Scientist: Let's start with the parts. The target is the energy transducer TonB from Comamonadaceae, possibly one domain of it, and the binder is a nanobody. Both are numbered sequentially along the chains given here.
Target sequence: MVAAPSAAETPQDYKQDAARHLYAAYAPLVRKGKLEPLLYGVAIVETELDVDGKVLGVQILRPPAAPEVGPWIVRMIQAASPLPAPARMGPGRFTEIWLVERAGTFQLDTLSEGQN
Starting nanobody: QVQLVESGGALVQPGGSLRLSCAASGFTIKNSLLRWYRQAPGKEREWVAGMFEPVGFTSYEDSVKGRFTISRDDARNTVYLQMNSLKPEDTAVYYCNVKGKDDYWGQGTQVTVSS

A model of the two together, with the target as the first chain:
Amino acid sequence: MVAAPSAAETPQDYKQDAARHLYAAYAPLVRKGKLEPLLYGVAIVETELDVDGKVLGVQILRPPAAPEVGPWIVRMIQAASPLPAPARMGPGRFTEIWLVERAGTFQLDTLSEGQN
Amino acid sequence: QVQLVESGGALVQPGGSLRLSCAASGFTIKNSLLRWYRQAPGKEREWVAGMFEPVGFTSYEDSVKGRFTISRDDARNTVYLQMNSLKPEDTAVYYCNVKGKDDYWGQGTQVTVSS
Repeated sequence: MVAAPSAAETPQDYKQDAARHLYAAYAPLVRKGKLEPLLYGVAIVETELDVDGKVLGVQILRPPAAPEVGPWIVRMIQAASPLPAPARMGPGRFTEIWLVERAGTFQLDTLSEGQN
Repeated sequence: QVQLVESGGALVQPGGSLRLSCAASGFTIKNSLLRWYRQAPGKEREWVAGMFEPVGFTSYEDSVKGRFTISRDDARNTVYLQMNSLKPEDTAVYYCNVKGKDDYWGQGTQVTVSS
């Protein structure tokens, strides 16, 4: 899936565009509403992009307790490449917190709807 | 018109194997989150296994890991649960769930593990 370039001028606004792109790519997996009380994994993930939004690398900065969650997140980000081109900011890195439920659904912190 | 129909539940001895099937009609399972749940008498329904093939996601509840395998056949529009090394604690009604735009559930199939 190829997204339109991001008009974001700040990292905070870019994270919104990237998160919406990931939600579109993985709509069946997105948890609608509040997350379950106990999450399966919480990961802090850094993604490096070129000027066109191509994913150059994905690094798990804070690994989740469940070992399969990290590799799964990496594959999801790589398969959603390219992300919206960071046209006004240029190439760089951004971080996102992934909030993963046991049954395979997730939310991103940037678009989180809370937790029960 | 839209249905998920589970089959394959049976009475089996401890250590035995079963393969459950979940046939979907009226919608496609492709690109959906595919899951199995189970509910033992007097207990809450619990998640057992899930898969999302486009990115190779497969995950299992700890007590079934290594014994159960979720899979699918896109041509038959069917989800499977291969259950090996069955134990009495696996006794339950097993439910198929397919989550895409909508969230669909089957009626359940009874698995009983007893000598």
How does the starting design sit?

Colleague: In the model, it rests on a patch built from target helix residues such as P28, L29, W72 and M76, the strand residues G104 and T105, and loop residues such as Y26, V30, R102 and A103. On the binder, L33 lies against target L29, F52 against Y26, P28 and L29, V55 against Y26, W72 and M76, and F57 against W72 and G104. V55 also makes a backbone hydrogen bond to R75. Around these, binder R35 and K99 hydrogen-bond to target backbone, W47 covers R102 and A103, and D62 forms a salt bridge with R102.

Scientist: And how far can I trust what you tell me about each mutation?

Colleague: As far as a prediction goes. The structures are modelled, and every effect on binding is inferred from how a structure predictor scores the interface; nothing here is measured.

Scientist: The first design combines S32Q, R35Y and K99L. In the starting design, which is the current lead, binder S32 just grazes target P28. R35 hydrogen-bonds to the backbone of A103 and rests on that residue. K99 hydrogen-bonds to the backbone of P28 and V30 and lies against T105. Is this a gain-of-affinity combination?

Colleague: No, predicted affinity falls by a wide margin, so the lead stays. The model no longer places the binder with confidence, leaving no new contacts to read. A likely factor is that leucine's side chain can't hydrogen-bond as K99 does, though the three mutations can't be separated.

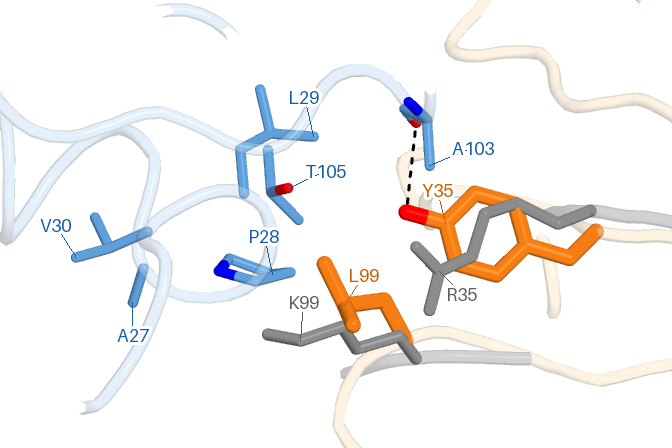
Close-up of R35Y and K99L, with the old side chains in gray, the new ones in orange, and target residues including P28, V30, A103 and T105 in blue. The close-ups each come from a single predicted structure, whose polar contacts are dashed; only those that persist from model to model count as bonds in the text.

Scientist: Next, L33A with S59P. Binder L33 sits in CDR1 against target L29, while S59, in CDR2, lightly touches Y40 and E68. Assume both were introduced. Is binding to the target predicted to drop?

Colleague: Yes, predicted to drop, and heavily. The lead is unchanged, and the binder's placement is again uncertain. Alanine probably offers too little greasy surface to cover L29, but proline at 59 could be costly too, and this design doesn't tell them apart.

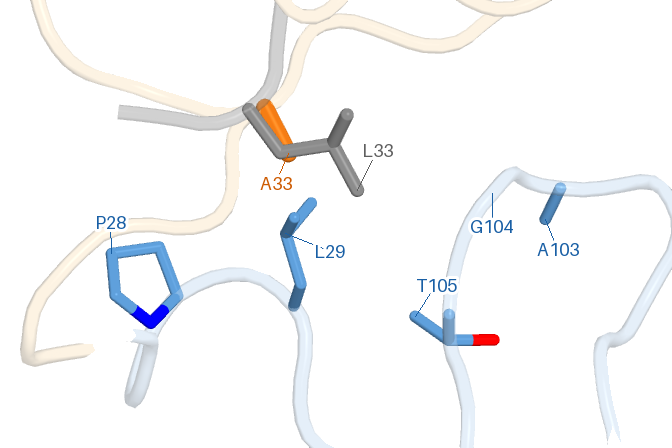
Close-up of L33A, with target residues including P28, L29 and G104.

Scientist: Now N31F, V55I and G100F. Binder N31 and G100 both skim target P28. V55 covers Y26, W72 and M76, and its backbone hydrogen-bonds to R75. Do these mutations help or hurt?

Colleague: They hurt, according to the prediction, though less drastically than the previous two sets. The lead holds. With no dependable pose, the contacts can't say why; two bulky phenylalanines near P28 may be hard to fit. V55I can't be judged in this company.

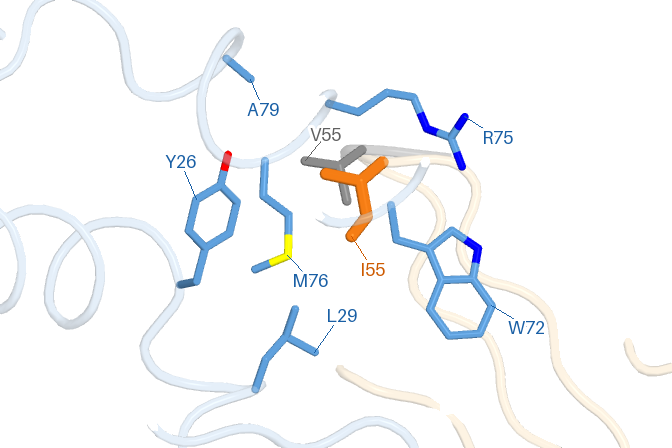
Close-up of V55I, with target residues including Y26, W72, R75 and M76.

Scientist: Take position 31 by itself, then: N31M, where the asparagine only brushes target P28. Would that hurt how this binder sticks to the target?

Colleague: No, likely no real effect. The predicted result is about level with the lead, which isn't replaced. M31 brushes P28 just as lightly as N31 did, so little at the interface appears to change.

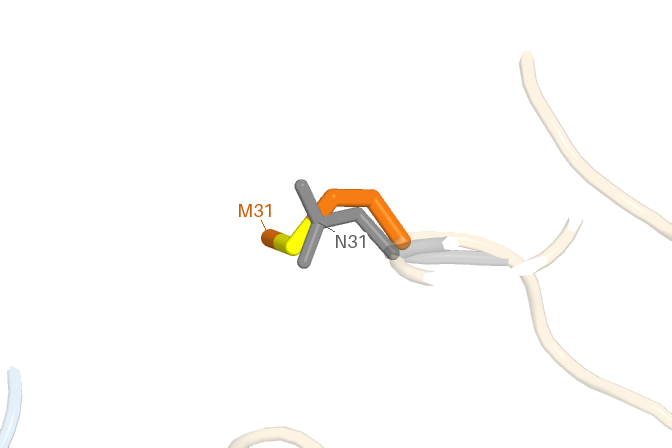
Close-up of N31M, with no target residue close enough to be drawn.

Scientist: L33Y and F57W come together. Binder L33 rests on target L29, and F57 on W72 and G104. Is the pair a gain-of-affinity change?

Colleague: No, it's predicted to reduce affinity greatly, and the lead remains. The model loses its confident placement. Tyrosine is bulkier and more polar than leucine, which may suit L29 poorly. F57W changes at the same time, so its own effect stays open.

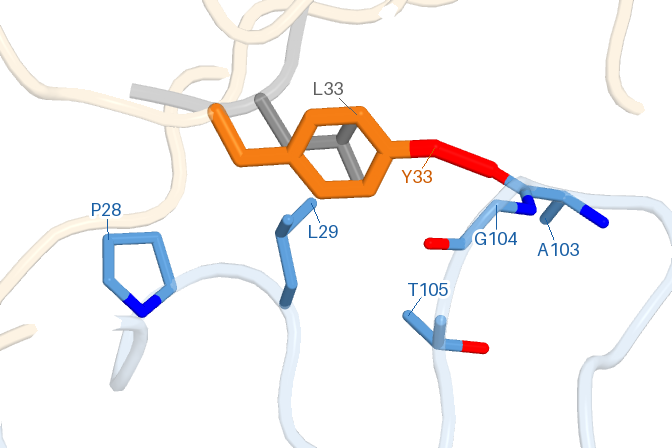
Close-up of L33Y, with target residues including P28, L29 and G104.

Scientist: Then G56L and F57T, neighbours in CDR2. Binder G56 slightly touches target R75, and F57 lies on W72 and G104. Assume the pair were introduced. Is binding predicted to drop?

Colleague: Yes, a large drop is predicted, so neither mutation is kept. There's no reliable pose to inspect. Threonine has no aromatic ring to set against W72, which plausibly matters, but the added bulk of L56 may contribute as well.

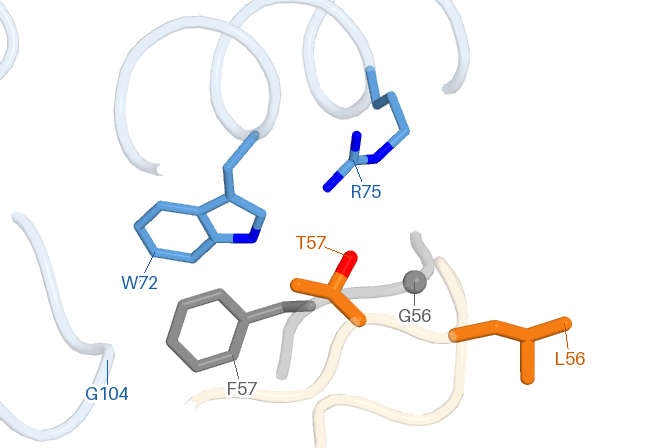
Close-up of G56L and F57T, with target residues W72, R75 and G104.

Scientist: What about S32L with K101Q? Binder S32 grazes target P28, and K101, in CDR3, has no steady contact with the target. Does the pair help or hurt?

Colleague: It helps, by the prediction: a plain improvement. Both mutations carry forward, and this becomes the current lead. L32 still only grazes P28, while Q101 gains light contact with A27 and K32. Swapping lysine for neutral glutamine also removes a positive charge near K32, a possible benefit. Credit can't be divided between the two.

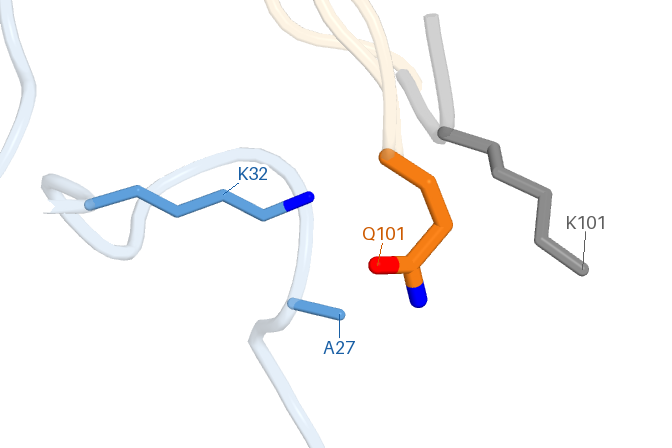
Close-up of K101Q, with target residues A27 and K32.

Scientist: On that new lead, try L33V, S59T and G100E. Binder L33 covers target L29, S59 lightly touches Y40 and E68, and G100 skims A27 and P28. Would these hurt how the binder sticks to the target?

Colleague: Yes, they're predicted to hurt badly, and the lead stands. The pose is no longer confident. Valine is smaller than leucine, and glutamate puts a charge beside nonpolar A27 and P28. Either could contribute; the design doesn't isolate them.

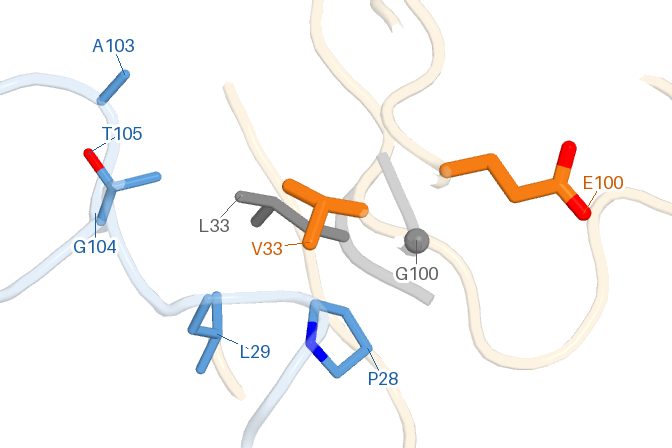
Close-up of L33V and G100E, with target residues including P28, L29, G104 and T105.

Scientist: Back to position 31, this time N31V alone. The asparagine is still just brushing target P28. Is N31V a gain-of-affinity substitution?

Colleague: No, the model expects reduced affinity, a plain loss rather than a collapse. The lead doesn't change. V31 brushes P28 much as N31 did, so the contacts don't explain the result.

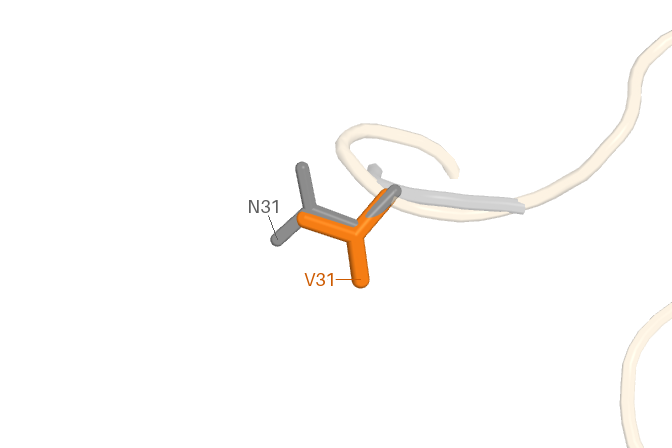
Close-up of N31V, with no target residue close enough to be drawn.

Scientist: Now F52I, T58S and G100F. Binder F52 lies against target Y26, P28 and L29. T58 has no steady contact, and G100 skims A27 and P28. Assume all three were introduced. Is binding predicted to drop?

Colleague: Yes, sharply, so the lead stays put. The predicted placement is unreliable. Isoleucine is greasy but lacks the broad aromatic ring that F52 offers to Y26 and P28, which may be part of the cost. G100F is a second suspect.

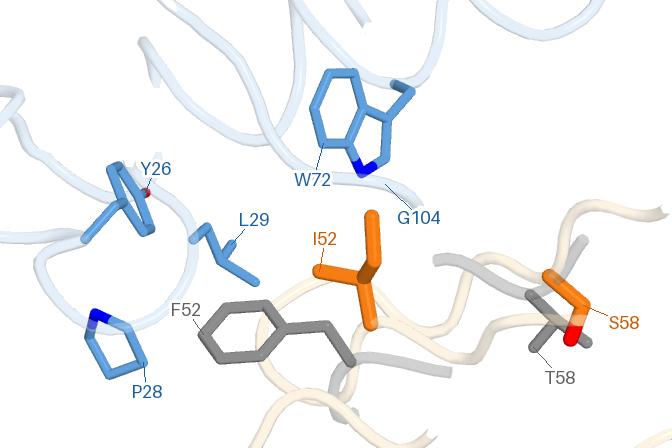
Close-up of F52I and T58S, with target residues including Y26, P28, L29 and W72.

Scientist: G100T on its own, then. The glycine sits in CDR3, lightly touching target A27 and P28. Does it help or hurt?

Colleague: It's predicted to hurt, plainly but not hugely, and it isn't carried forward. T100 touches only P28. Elsewhere, F52 loses its contact with P28, and K99 loses its hydrogen bond to the backbone of V30. L33 gains G104, V55 gains W72, and S59 gains a hydrogen bond to Y40. The likeliest reading is that the losses outweigh the gains.

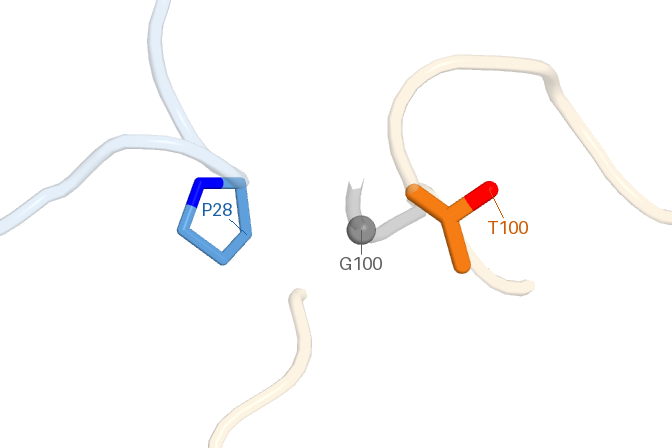
Close-up of G100T, with target residue P28.

Scientist: Here is G100T again, now alongside V55I and K99R. In the current lead, binder V55 covers target Y26 and M76, with its backbone hydrogen-bonded to R75. K99 hydrogen-bonds to the backbone of P28 and V30 and rests on T105. G100 skims A27 and P28. Would this trio hurt binding?

Colleague: No, it should help, and the predicted gain is large. All three mutations carry forward in a new lead. I55 reaches W72 as well as Y26 and M76, and keeps the backbone bond to R75. R99 keeps both hydrogen bonds and now also covers P28. T100 makes the same light contacts as the glycine. The binder's K65 does lose a salt bridge with E68. The larger side chains at 55 and 99 probably add useful contact, but their shares aren't separated.

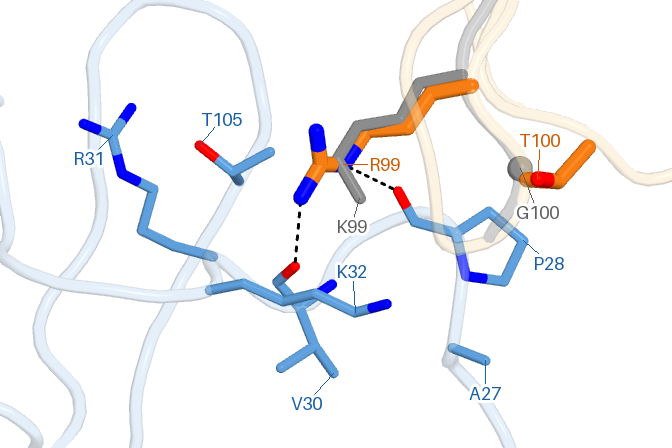
Close-up of K99R and G100T, with target residues including A27, P28, V30 and T105.

Scientist: With that as the lead, consider F57L. The phenylalanine lies on target W72 and G104. Is this a gain-of-affinity substitution?

Colleague: No, predicted affinity drops a long way, and the lead is kept. L57 still meets W72 but loses G104, and neighbouring I55 loses Y26. As this is a single mutation, the loss belongs to it. Leucine is greasy but not aromatic, so the ring probably matters against W72.

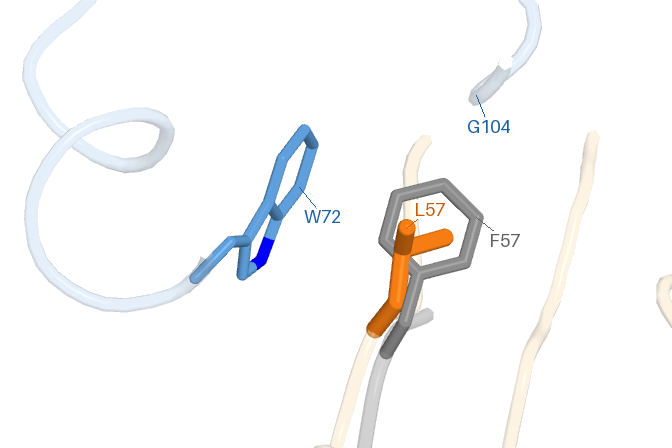
Close-up of F57L, with target residues W72 and G104.

Scientist: Same position, F57W alone, starting from the same contacts with target W72 and G104. Assume it were introduced. Is binding predicted to drop?

Colleague: No, it's predicted to rise, a plain gain, and F57W joins the current lead. W57 keeps both contacts. Binder S59 gains a hydrogen bond to E68, while D62 loses its salt bridge with R102. A larger aromatic surface facing W72 is the probable advantage.

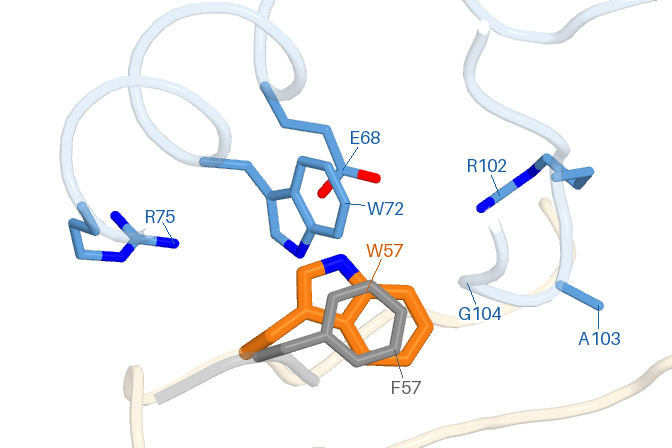
Close-up of F57W, with target residues including E68, W72, R102 and G104.

Scientist: Now L33E, W57F and S59K on that lead. Binder L33 covers target L29, W57 lies on W72 and G104, and S59 hydrogen-bonds to E68 and R102. Do they help or hurt?

Colleague: They hurt, with a large predicted loss, so the lead is untouched. No confident placement survives. Glutamate would put a charge against greasy L29, and lysine would bring a positive charge towards R102. Both are plausible problems, but the effects are tangled together.

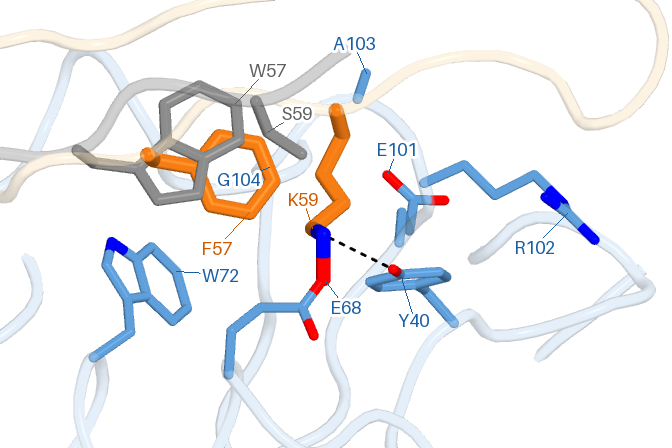
Close-up of W57F and S59K, with target residues including E68, W72, R102 and G104.

Scientist: And F52R, I55M and R99K? Binder F52 sits on target Y26, P28 and L29. I55 covers W72, R75 and M76, with a backbone hydrogen bond to R75. R99 hydrogen-bonds to the backbone of P28 and V30 and rests on P28 and T105. Would these hurt how the binder sticks to the target?

Colleague: Yes, they're predicted to hurt severely, and the lead stays as it is. The binder's position becomes uncertain again. The clearest suspect is F52R, which swaps an aromatic ring for a charge in a largely greasy spot, but no single mutation can be blamed.

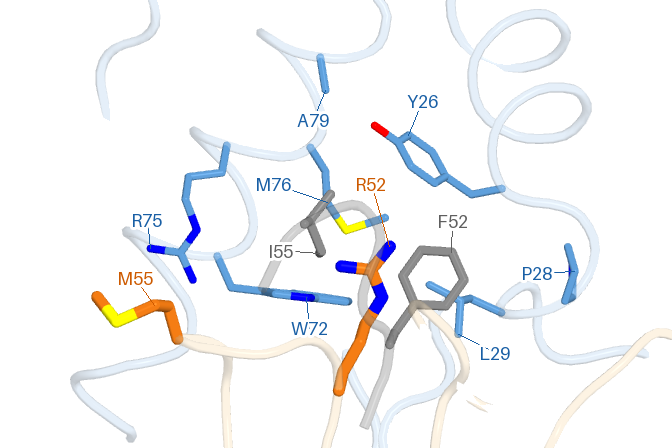
Close-up of F52R and I55M, with target residues including Y26, P28, L29, W72 and M76.

Scientist: So which design comes out on top overall?

Colleague: The lead that F57W produced. It carries S32L, V55I, F57W, K99R, G100T and K101Q, and is predicted to be far better than the start, with a confident modelled interface.
Final design: QVQLVESGGALVQPGGSLRLSCAASGFTIKNLLLRWYRQAPGKEREWVAGMFEPIGWTSYEDSVKGRFTISRDDARNTVYLQMNSLKPEDTAVYYCNVRTQDDYWGQGTQVTVSS

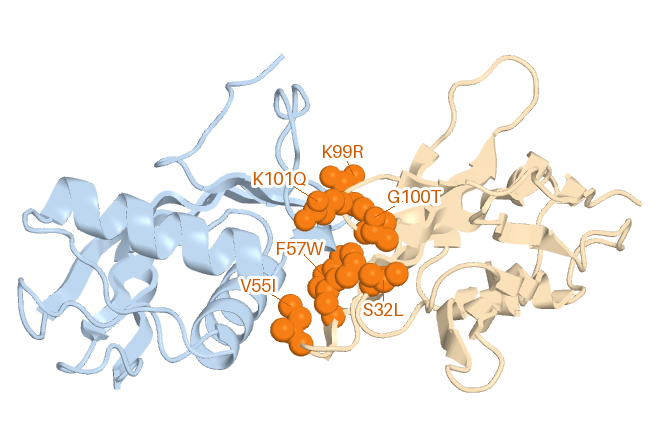
The whole final complex, with the target in pale blue, the binder in pale orange, and the side chains that differ from the start as orange spheres.

Scientist: What does this target want from a binder, then?

Colleague: The predictions favor a greasy, partly aromatic core ringed by hydrogen bonds. Position 57 gives the firmest lesson: it wants an aromatic side chain on target W72 and G104. Tryptophan beats phenylalanine there, and leucine alone costs a lot.

Position 52 appears to want phenylalanine against Y26, P28 and L29, and position 33 leucine against L29. Every replacement tried at either site fails, but always in company, so that advice is softer. At 55, isoleucine over W72 and M76 belongs to a winning trio, though it also appears in a losing one.

Around that core, keep a long, positively charged side chain at 99 to reach the backbone of P28 and V30; arginine looks promising, but isn't tested alone. R35, bonded to the backbone of A103, is also worth keeping. A small polar serine at 59 suits E68 and R102.

Scientist: And what should I avoid?

Colleague: Be wary of charge against the greasy patch at 33 or 52, of losing the ring at 57, and of bulk or charge at 100. Threonine at 100 is predicted to hurt alone, yet sits in the best design, so its value depends on its surroundings. At 31, methionine is neutral and valine worse, for no visible reason, so there's little to gain there.